# Mutating a minibinder against flavodoxin

Target, flavodoxin: MYKKVLIICRSVHHNNTLSIAKAIGEELNAEIIKPSEFNNKTISDYDLIGFGSGIYNGKHHQSILNLIDELKAQNHKHTFIFSTSTIPVEAMHKNLKKSLIAKEFQIVGEYYCKGFMNYSFTKHLGGFNKGRPNDKDLEKARDFAKKLMNNNM

Starting binder: SKIERVLDLAKKIIKSDDPKERQRYFNQLRGVVAQIIDQFDLQNQFFIFAFLANYDKLAAKGKDKEYAKDFLEFIKEVKNQ

Here is the predicted structure of the unmutated complex.
């Protein structure tokens, strides 16, 4: 199993992605940080790194993508991806997956979740996905984390 | 470009004090968006369709100028990324 786990999470609106990161992190006993708190010198201390954010213009938040672009090759270090979005589909992770593969990560899981969105003109409509992530979304995040550990809990 | 045309039409809605003129600009904006909608990612397509589908409701409430202003800023953000 994994000995030391890091989750790098950028959450901008309503703590949507942070609540998912916390649910996953509790199961993995992970340290959770923002991209701005990341110390590149300590990356070798972690045998699993998770990356998560909201989805903006079809991509994860730029701070996540920028952080990864600055890394050296990671020699198949294990990683997982998570996101919150209005329409959670596989295409939302495409750019982050490309960046991680280019840095020689091994992607071991992905989690997609709906998140509440009421920014810009959508506020006039009452937003979308009010109440998401909900308790069932958090439970699925915990189940995802358990699968990463390959346990039958 | 057609994205610039969408931005210009949104600006014309924001500047017009005539509701009938604003409706004409919106109809043109809808037409131009239909020509380029597939250039946006799926989530942004959803947001743009939601904007278009609800414009008349917001206009009936006298909120079409501020609704168009927020949409203008949305398209600027999408264009710059």
């Amino acid at each position: 199993m994994y000995k030391k786990v890091l989750i790098i999470c950028r959450s901008v609106h309503h703590n949507n992605t942070l609540s998912i990161a916390k649910a996953i992190g509790e199961e993995l006993n992970a340290e959770i940080i923002k991209p701005s708190e990341f110390n590149n010198k300590t990356i070798s201390d972690y045998d699993l790194i998770g990356f998560g954010s909201g989805i903006y213009n079809g991509k994860h938040h730029q701070s996540i993508l920028n952080l990864i672009d600055e890394l050296k090759a990671q020699n198949h270090k294990h990683t997982f991806i998570f996101s919150t979005s209005t329409i959670p589909v596989e295409a939302m992770h495409k750019n982050l997956k490309k960046s991680l593969i280019a840095k020689e990560f091994q992607i071991v899981g992905e989690y997609y979740c709906k998140g509440f969105m009421n920014y810009s003109f959508t506020k006039h409509l009452g937003g979308f996905n009010k109440g998401r992530p909900n308790d069932k979304d958090l439970e699925k995040a915990r189940d995802f984390a358990k699968k990463l550990m390959n346990n039958n809990m | 470009s057609k994205i610039e045309r969408v931005l210009d039409l949104a600006k014309k809605i924001i500047k017009s004090d005539d509701p009938k003129e604003r409706q004409r600009y919106f109809n043109q904006l809808r037409g131009v968006v239909a020509q380029i909608i597939d250039q946006f990612d799926l989530q942004n397509q959803f947001f743009i369709f939601a904007f278009l589908a609800n414009y008349d409701k917001l206009a009936a409430k006298g909120k079409d100028k501020e609704y168009a202003k927020d949409f203008l800023e949305f398209i600027k953000e999408v264009k710059n990324q």

Nothing here is measured in a lab: every structure and every effect is a computer prediction.

## Helices 3 and 4 of the binder

Step 1 mutates Q to H at position 43, A to F at position 50 and D to Y at position 70. Binder Q43 hydrogen-bonds to the backbone of target I55, T86 and I87, and A50 rests on target F128. Binder D70 forms a salt bridge with target K123 and hydrogen bonds with S120 and H124. The set is expected to reduce affinity sharply. No reliable bound structure emerges. Lost polar bonds or crowding at position 50 could be responsible.

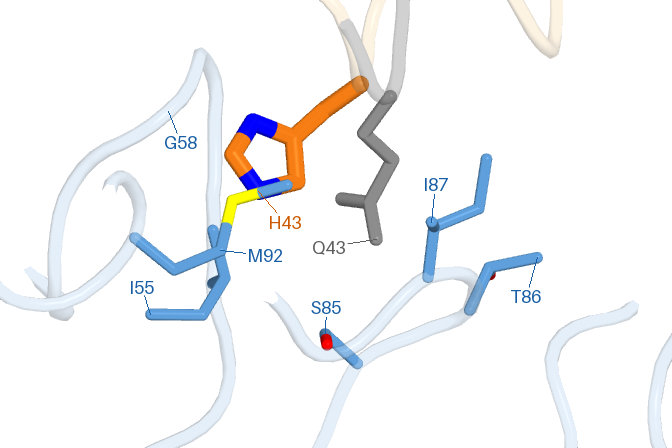
Q to H at position 43, overlaid on the earlier pose, with the old side chain gray, the new one orange and target residues, including I55, T86 and I87, blue. Each close-up shows one of several predicted models, with close polar atoms joined by dashes; the text follows the consensus of the predictions, so the two can differ.

Step 2 combines P to A at position 19, Y to F at position 67 and V to I at position 78. Binder P19 has no steady target contact, Y67 lies against target F121, H124 and L125, and binder V78 makes a backbone hydrogen bond with target N57. Together they are predicted to be very harmful. The binder's placement becomes uncertain, and the contacts do not explain why such mild changes cost so much.

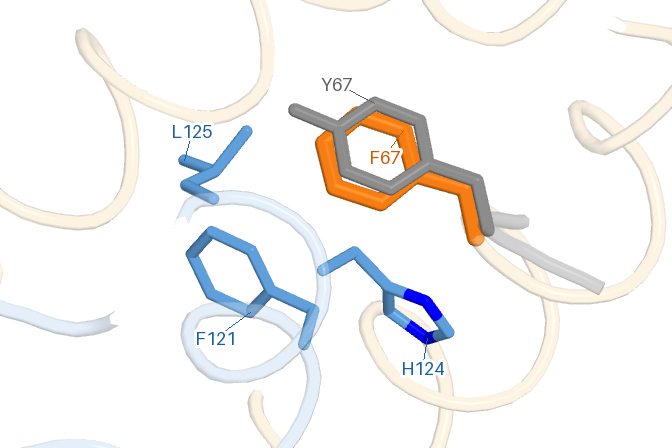
Y to F at position 67, beside target F121, H124 and L125.

Step 3 tries Q to S at position 43, L to Q at position 58 and V to K at position 78. Q43 bonds to the target backbone, L58 touches target H124, and V78 bonds to target N57. Affinity is expected to fall steeply, and the complex cannot be modelled with confidence. Serine is probably too short to reach glutamine's partners, though the other mutations may contribute.

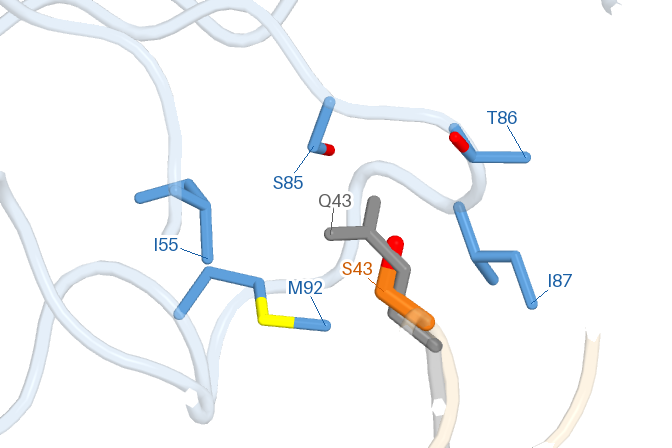
Q to S at position 43, near target I55, T86 and I87.

Step 4 makes one mutation, L to W at position 42, where the start of helix 3 grazes target I87. This is predicted to be highly harmful. No dependable pose remains to inspect, but the bulky indole may not fit beside that target loop.

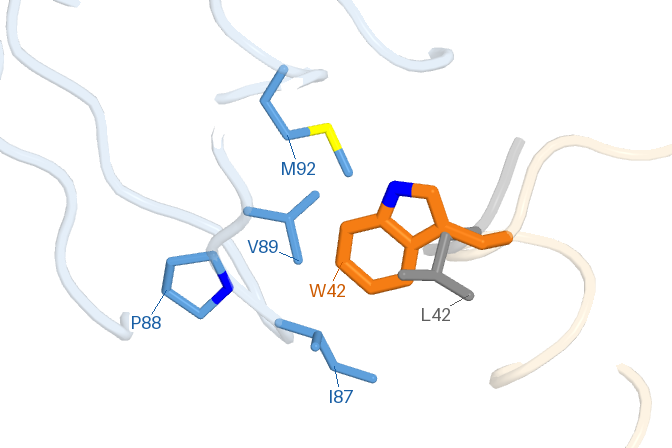
L to W at position 42, with target I87, P88, V89 and M92.

In step 5, Y to S at position 67 replaces the helix 4 ring that meets target F121, H124 and L125. The mutation is expected to reduce affinity greatly, and it leaves the binding mode unresolved. A small polar serine presumably cannot cover this largely hydrophobic patch.

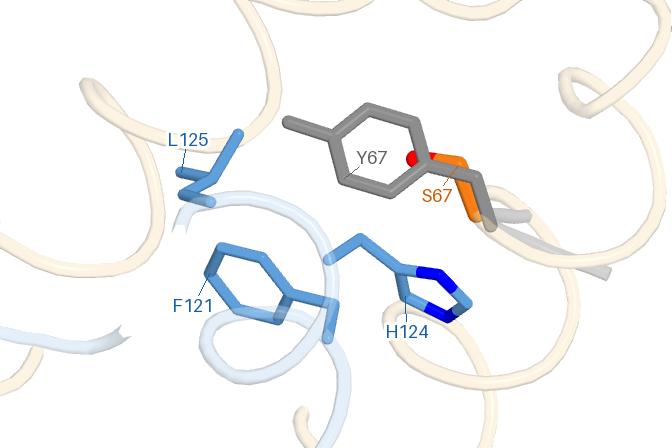
Y to S at position 67, laid onto the earlier pose by target F121, H124 and L125.

Step 6 brings F to Q at position 71, F to L at position 74 and Q to L at position 81. Both phenylalanines press against target F121, while the binder's terminal Q81 brushes target Y56, N57 and K59. The predicted harm is large, with no convincing placement of the binder. Dismantling the aromatic cluster around target F121 is a plausible cause, although no mutation is tested alone.

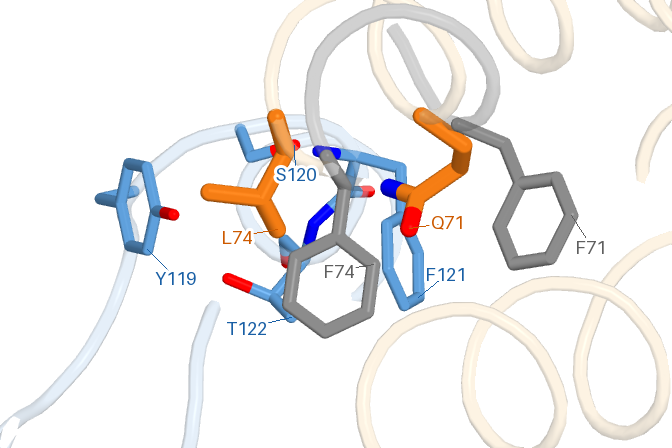
F to L at position 74 and F to Q at position 71, overlaid on the earlier pose near target Y119, S120 and F121.

## Along helix 3 and the loop before it

Step 7 mutates D to E at position 41, a binder loop residue lying against target N57 and G58. It is predicted to be very harmful. E41 touches the same residues, but binder V78 loses its backbone hydrogen bond with target N57. The extra methylene may shift how the binder sits, even though the charge is unchanged.

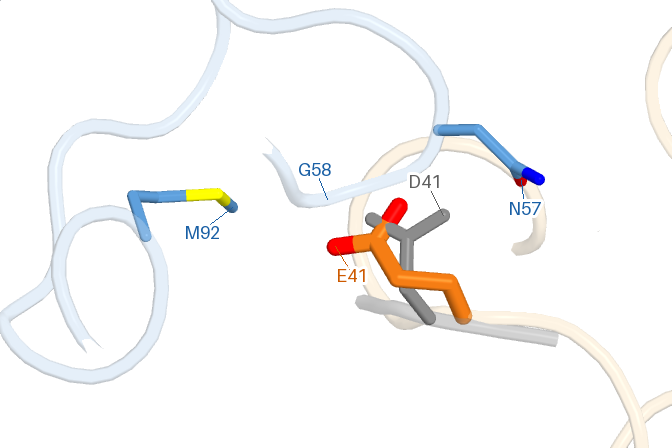
D to E at position 41, next to target N57 and G58.

Step 8 joins Q to V at position 43, L to Y at position 58 and F to Y at position 71. The original residues meet the target's backbone around T86, its H124 and its F121, respectively. The trio is expected to reduce affinity severely, and no trustworthy complex results. Valine's side chain cannot form hydrogen bonds, which may account for part of the loss.

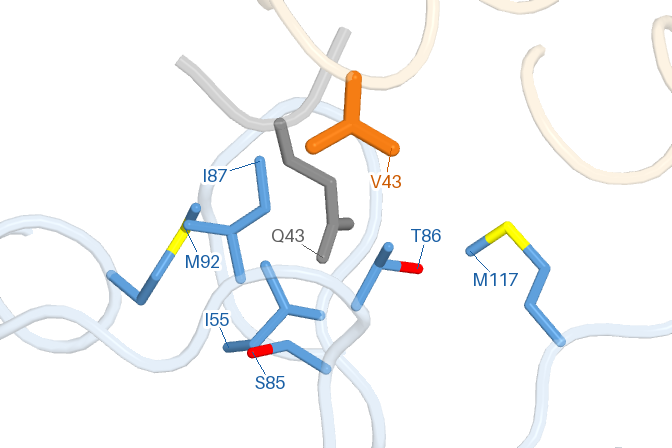
Q to V at position 43, among target I55, T86 and I87.

Step 9 takes I to M at position 48, L to Y at position 58 and E to M at position 77. L58 contacts target H124, whereas I48 only skims target F121 and E77 skims target Y119. This combination is predicted to be strongly harmful. The new contacts are uncertain. Tyrosine may be too large at position 58, but it is never tried by itself.

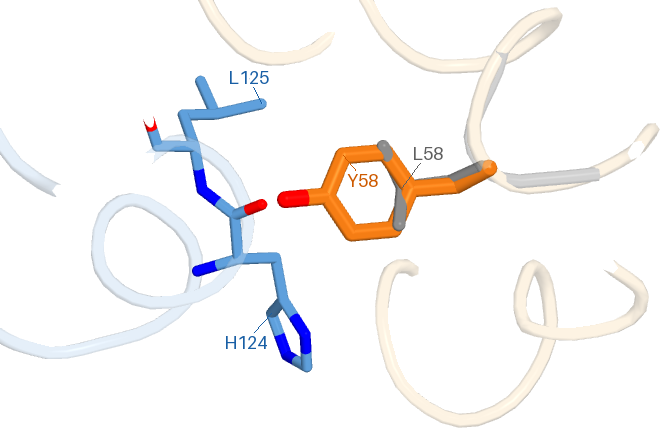
L to Y at position 58, superimposed on the earlier pose beside target H124 and L125.

Step 10 is F to W at position 47, whose ring sits among target T86, M117, F121 and F128. The mutation is expected to reduce affinity, so the starting design remains the running best. W47 gains a hydrogen bond to target T86 and still touches M117 and F128, but loses F121. The new bond apparently does not make up for the larger ring's poorer fit.

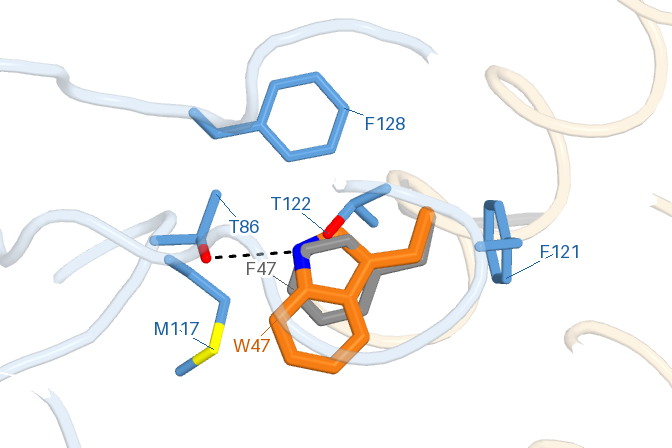
F to W at position 47, surrounded by target T86, M117, F121 and F128.

Step 11 mutates L to P at position 42, the leucine that lightly touches target I87. This is predicted to be helpful, and P42 is carried forward in the new running best. The proline has no steady target contact in this model, so contacts do not explain the gain. Proline often suits the first turn of a helix, and it may steady the neighbouring binder Q43 without tryptophan's bulk.

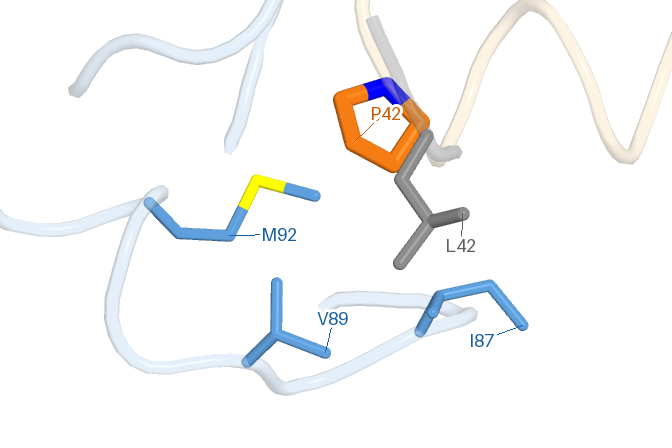
L to P at position 42, near target I87, V89 and M92.

## Around target F121 and F128, and the binder's C-terminal end

Step 12 introduces F to V at position 46, L to M at position 58 and E to R at position 77. F46 covers target T86, I87 and F128, L58 meets target H124, and E77 just reaches target Y119. Against the running best, affinity is expected to drop a long way. The binder finds no well-defined position. Valine may be too small to span that surface, and it is a poor helix former, though the blame could be shared.

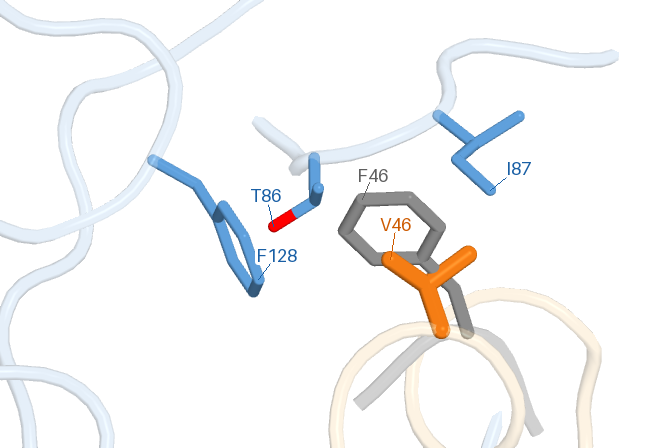
F to V at position 46, facing target T86, I87 and F128.

Step 13 makes F to L at position 47, E to A at position 66 and Q to N at position 81. In the running best, F47 contacts target T86, M117, F121 and F128, E66 leans on target H124, and Q81 lies against target N57. The set is expected to enhance affinity, and all three mutations join the running best. L47 keeps target M117 and F128, A66 and N81 only graze the target, and binder V78 loses its bond to target N57.

These thinner contacts do not explain the gain. Leucine might fit more easily where tryptophan seems too big, but no single mutation can take the credit. The V78 bond also looks dispensable, so its loss is unlikely to be the whole story in step 7.

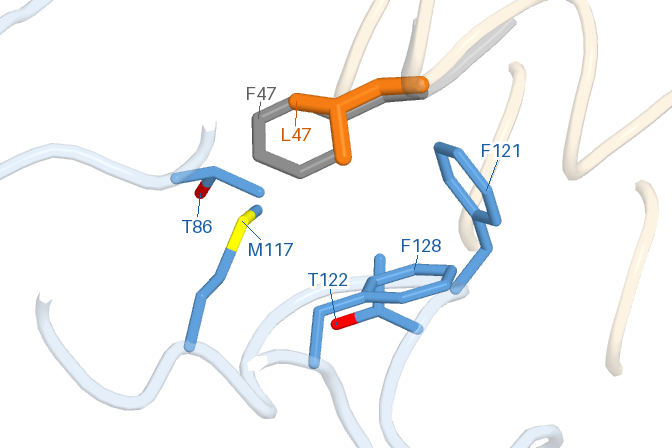
F to L at position 47, with target T86, M117, F121 and F128.

Step 14 tests A to P at position 66, Y to F at position 67 and E to N at position 77. A66 brushes target H124, E77 brushes target N57, and Y67 rests on target F121, H124 and L125. The mutations are predicted to be harmless but bring no gain, so none is kept. F67 holds the same partners, N77 hydrogen-bonds to target N57, and binder L58 loses contact with target H124. The ring at position 67 thus seems to matter more than its hydroxyl, which suggests that the loss in step 2 involves the other mutations or the different background.

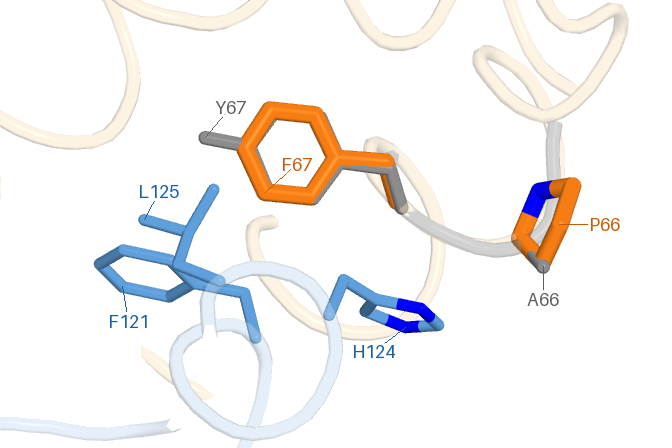
Y to F at position 67 and A to P at position 66, beside target F121, H124 and L125.

Step 15 groups L to P at position 47, Y to S at position 67 and E to D at position 77. L47 sits against target M117 and F128, Y67 covers target F121, H124 and L125, and E77 grazes target N57. A large reduction in affinity is expected, and the bound arrangement is unclear. S67 is already predicted to be very harmful alone in step 5. Proline at position 47, unlike at 42, also lies beyond the first turn and probably disrupts the helix's hydrogen bonds.

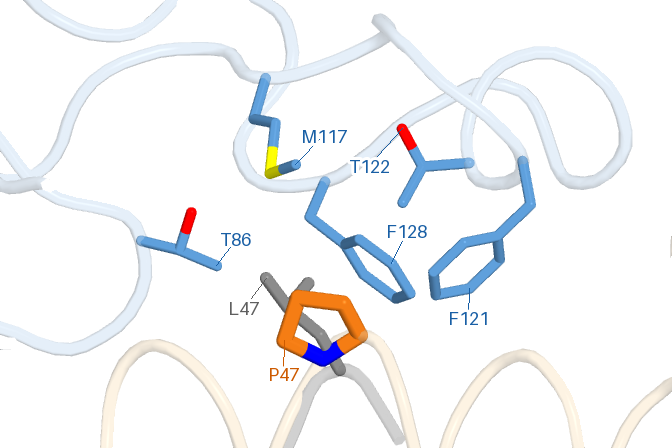
L to P at position 47, placed on the earlier pose near target M117, F121 and F128.

Step 16 mutates D to Q at position 41, F to H at position 46 and N to T at position 81. D41 adjoins target N57 and G58, F46 spans target T86, I87 and F128, and N81 skims target N57 and K59. The result is predicted to be very harmful, with no reliable docked structure. A longer side chain at position 41 echoes step 7, and polar histidine may suit target I87 and F128 poorly, but these effects cannot be separated.

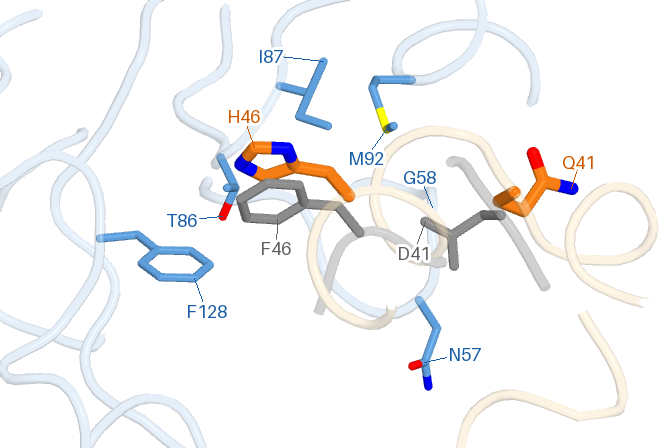
F to H at position 46 and D to Q at position 41, with target N57, G58, T86, I87 and F128.

## The whole interface

The best design overall comes from step 13. It carries P42, L47, A66 and N81, and is expected to have much higher affinity than the start. Its interface is modelled with confidence, and in this final model binder P42 rests against target V89.

Final binder: SKIERVLDLAKKIIKSDDPKERQRYFNQLRGVVAQIIDQFDPQNQFLIFAFLANYDKLAAKGKDKAYAKDFLEFIKEVKNN

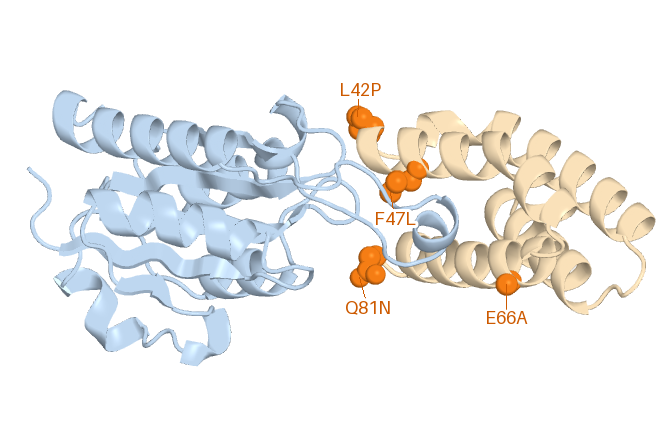
The final complex, with the target pale blue, the binder pale orange and side chains that differ from the start as orange spheres.

The predictions favor a binder that covers the target's hydrophobic surface with two helices. Binder F46, L47 and A50 gather around target F128, while binder F51, Y67, F71 and F74 surround target F121. Position 67 appears to need an aromatic ring, and position 47 does better with leucine or phenylalanine than with tryptophan. Rings at positions 46, 71 and 74 seem worth keeping, though that evidence comes only from combined mutations.

The favored design also retains its polar anchors: Q43 bonded to the backbone of target I55 and T86, N44 bonded to target N57, and D70 paired with target K123. Every set that replaces Q43 or D70 is predicted to be very harmful, while N44 is untested. At the entry to helix 3, the predictions prefer a short aspartate at position 41 and proline at 42. They disfavor lengthening residue 41, tryptophan at 42 or 47, serine at 67 and, less certainly, proline deeper inside helix 3.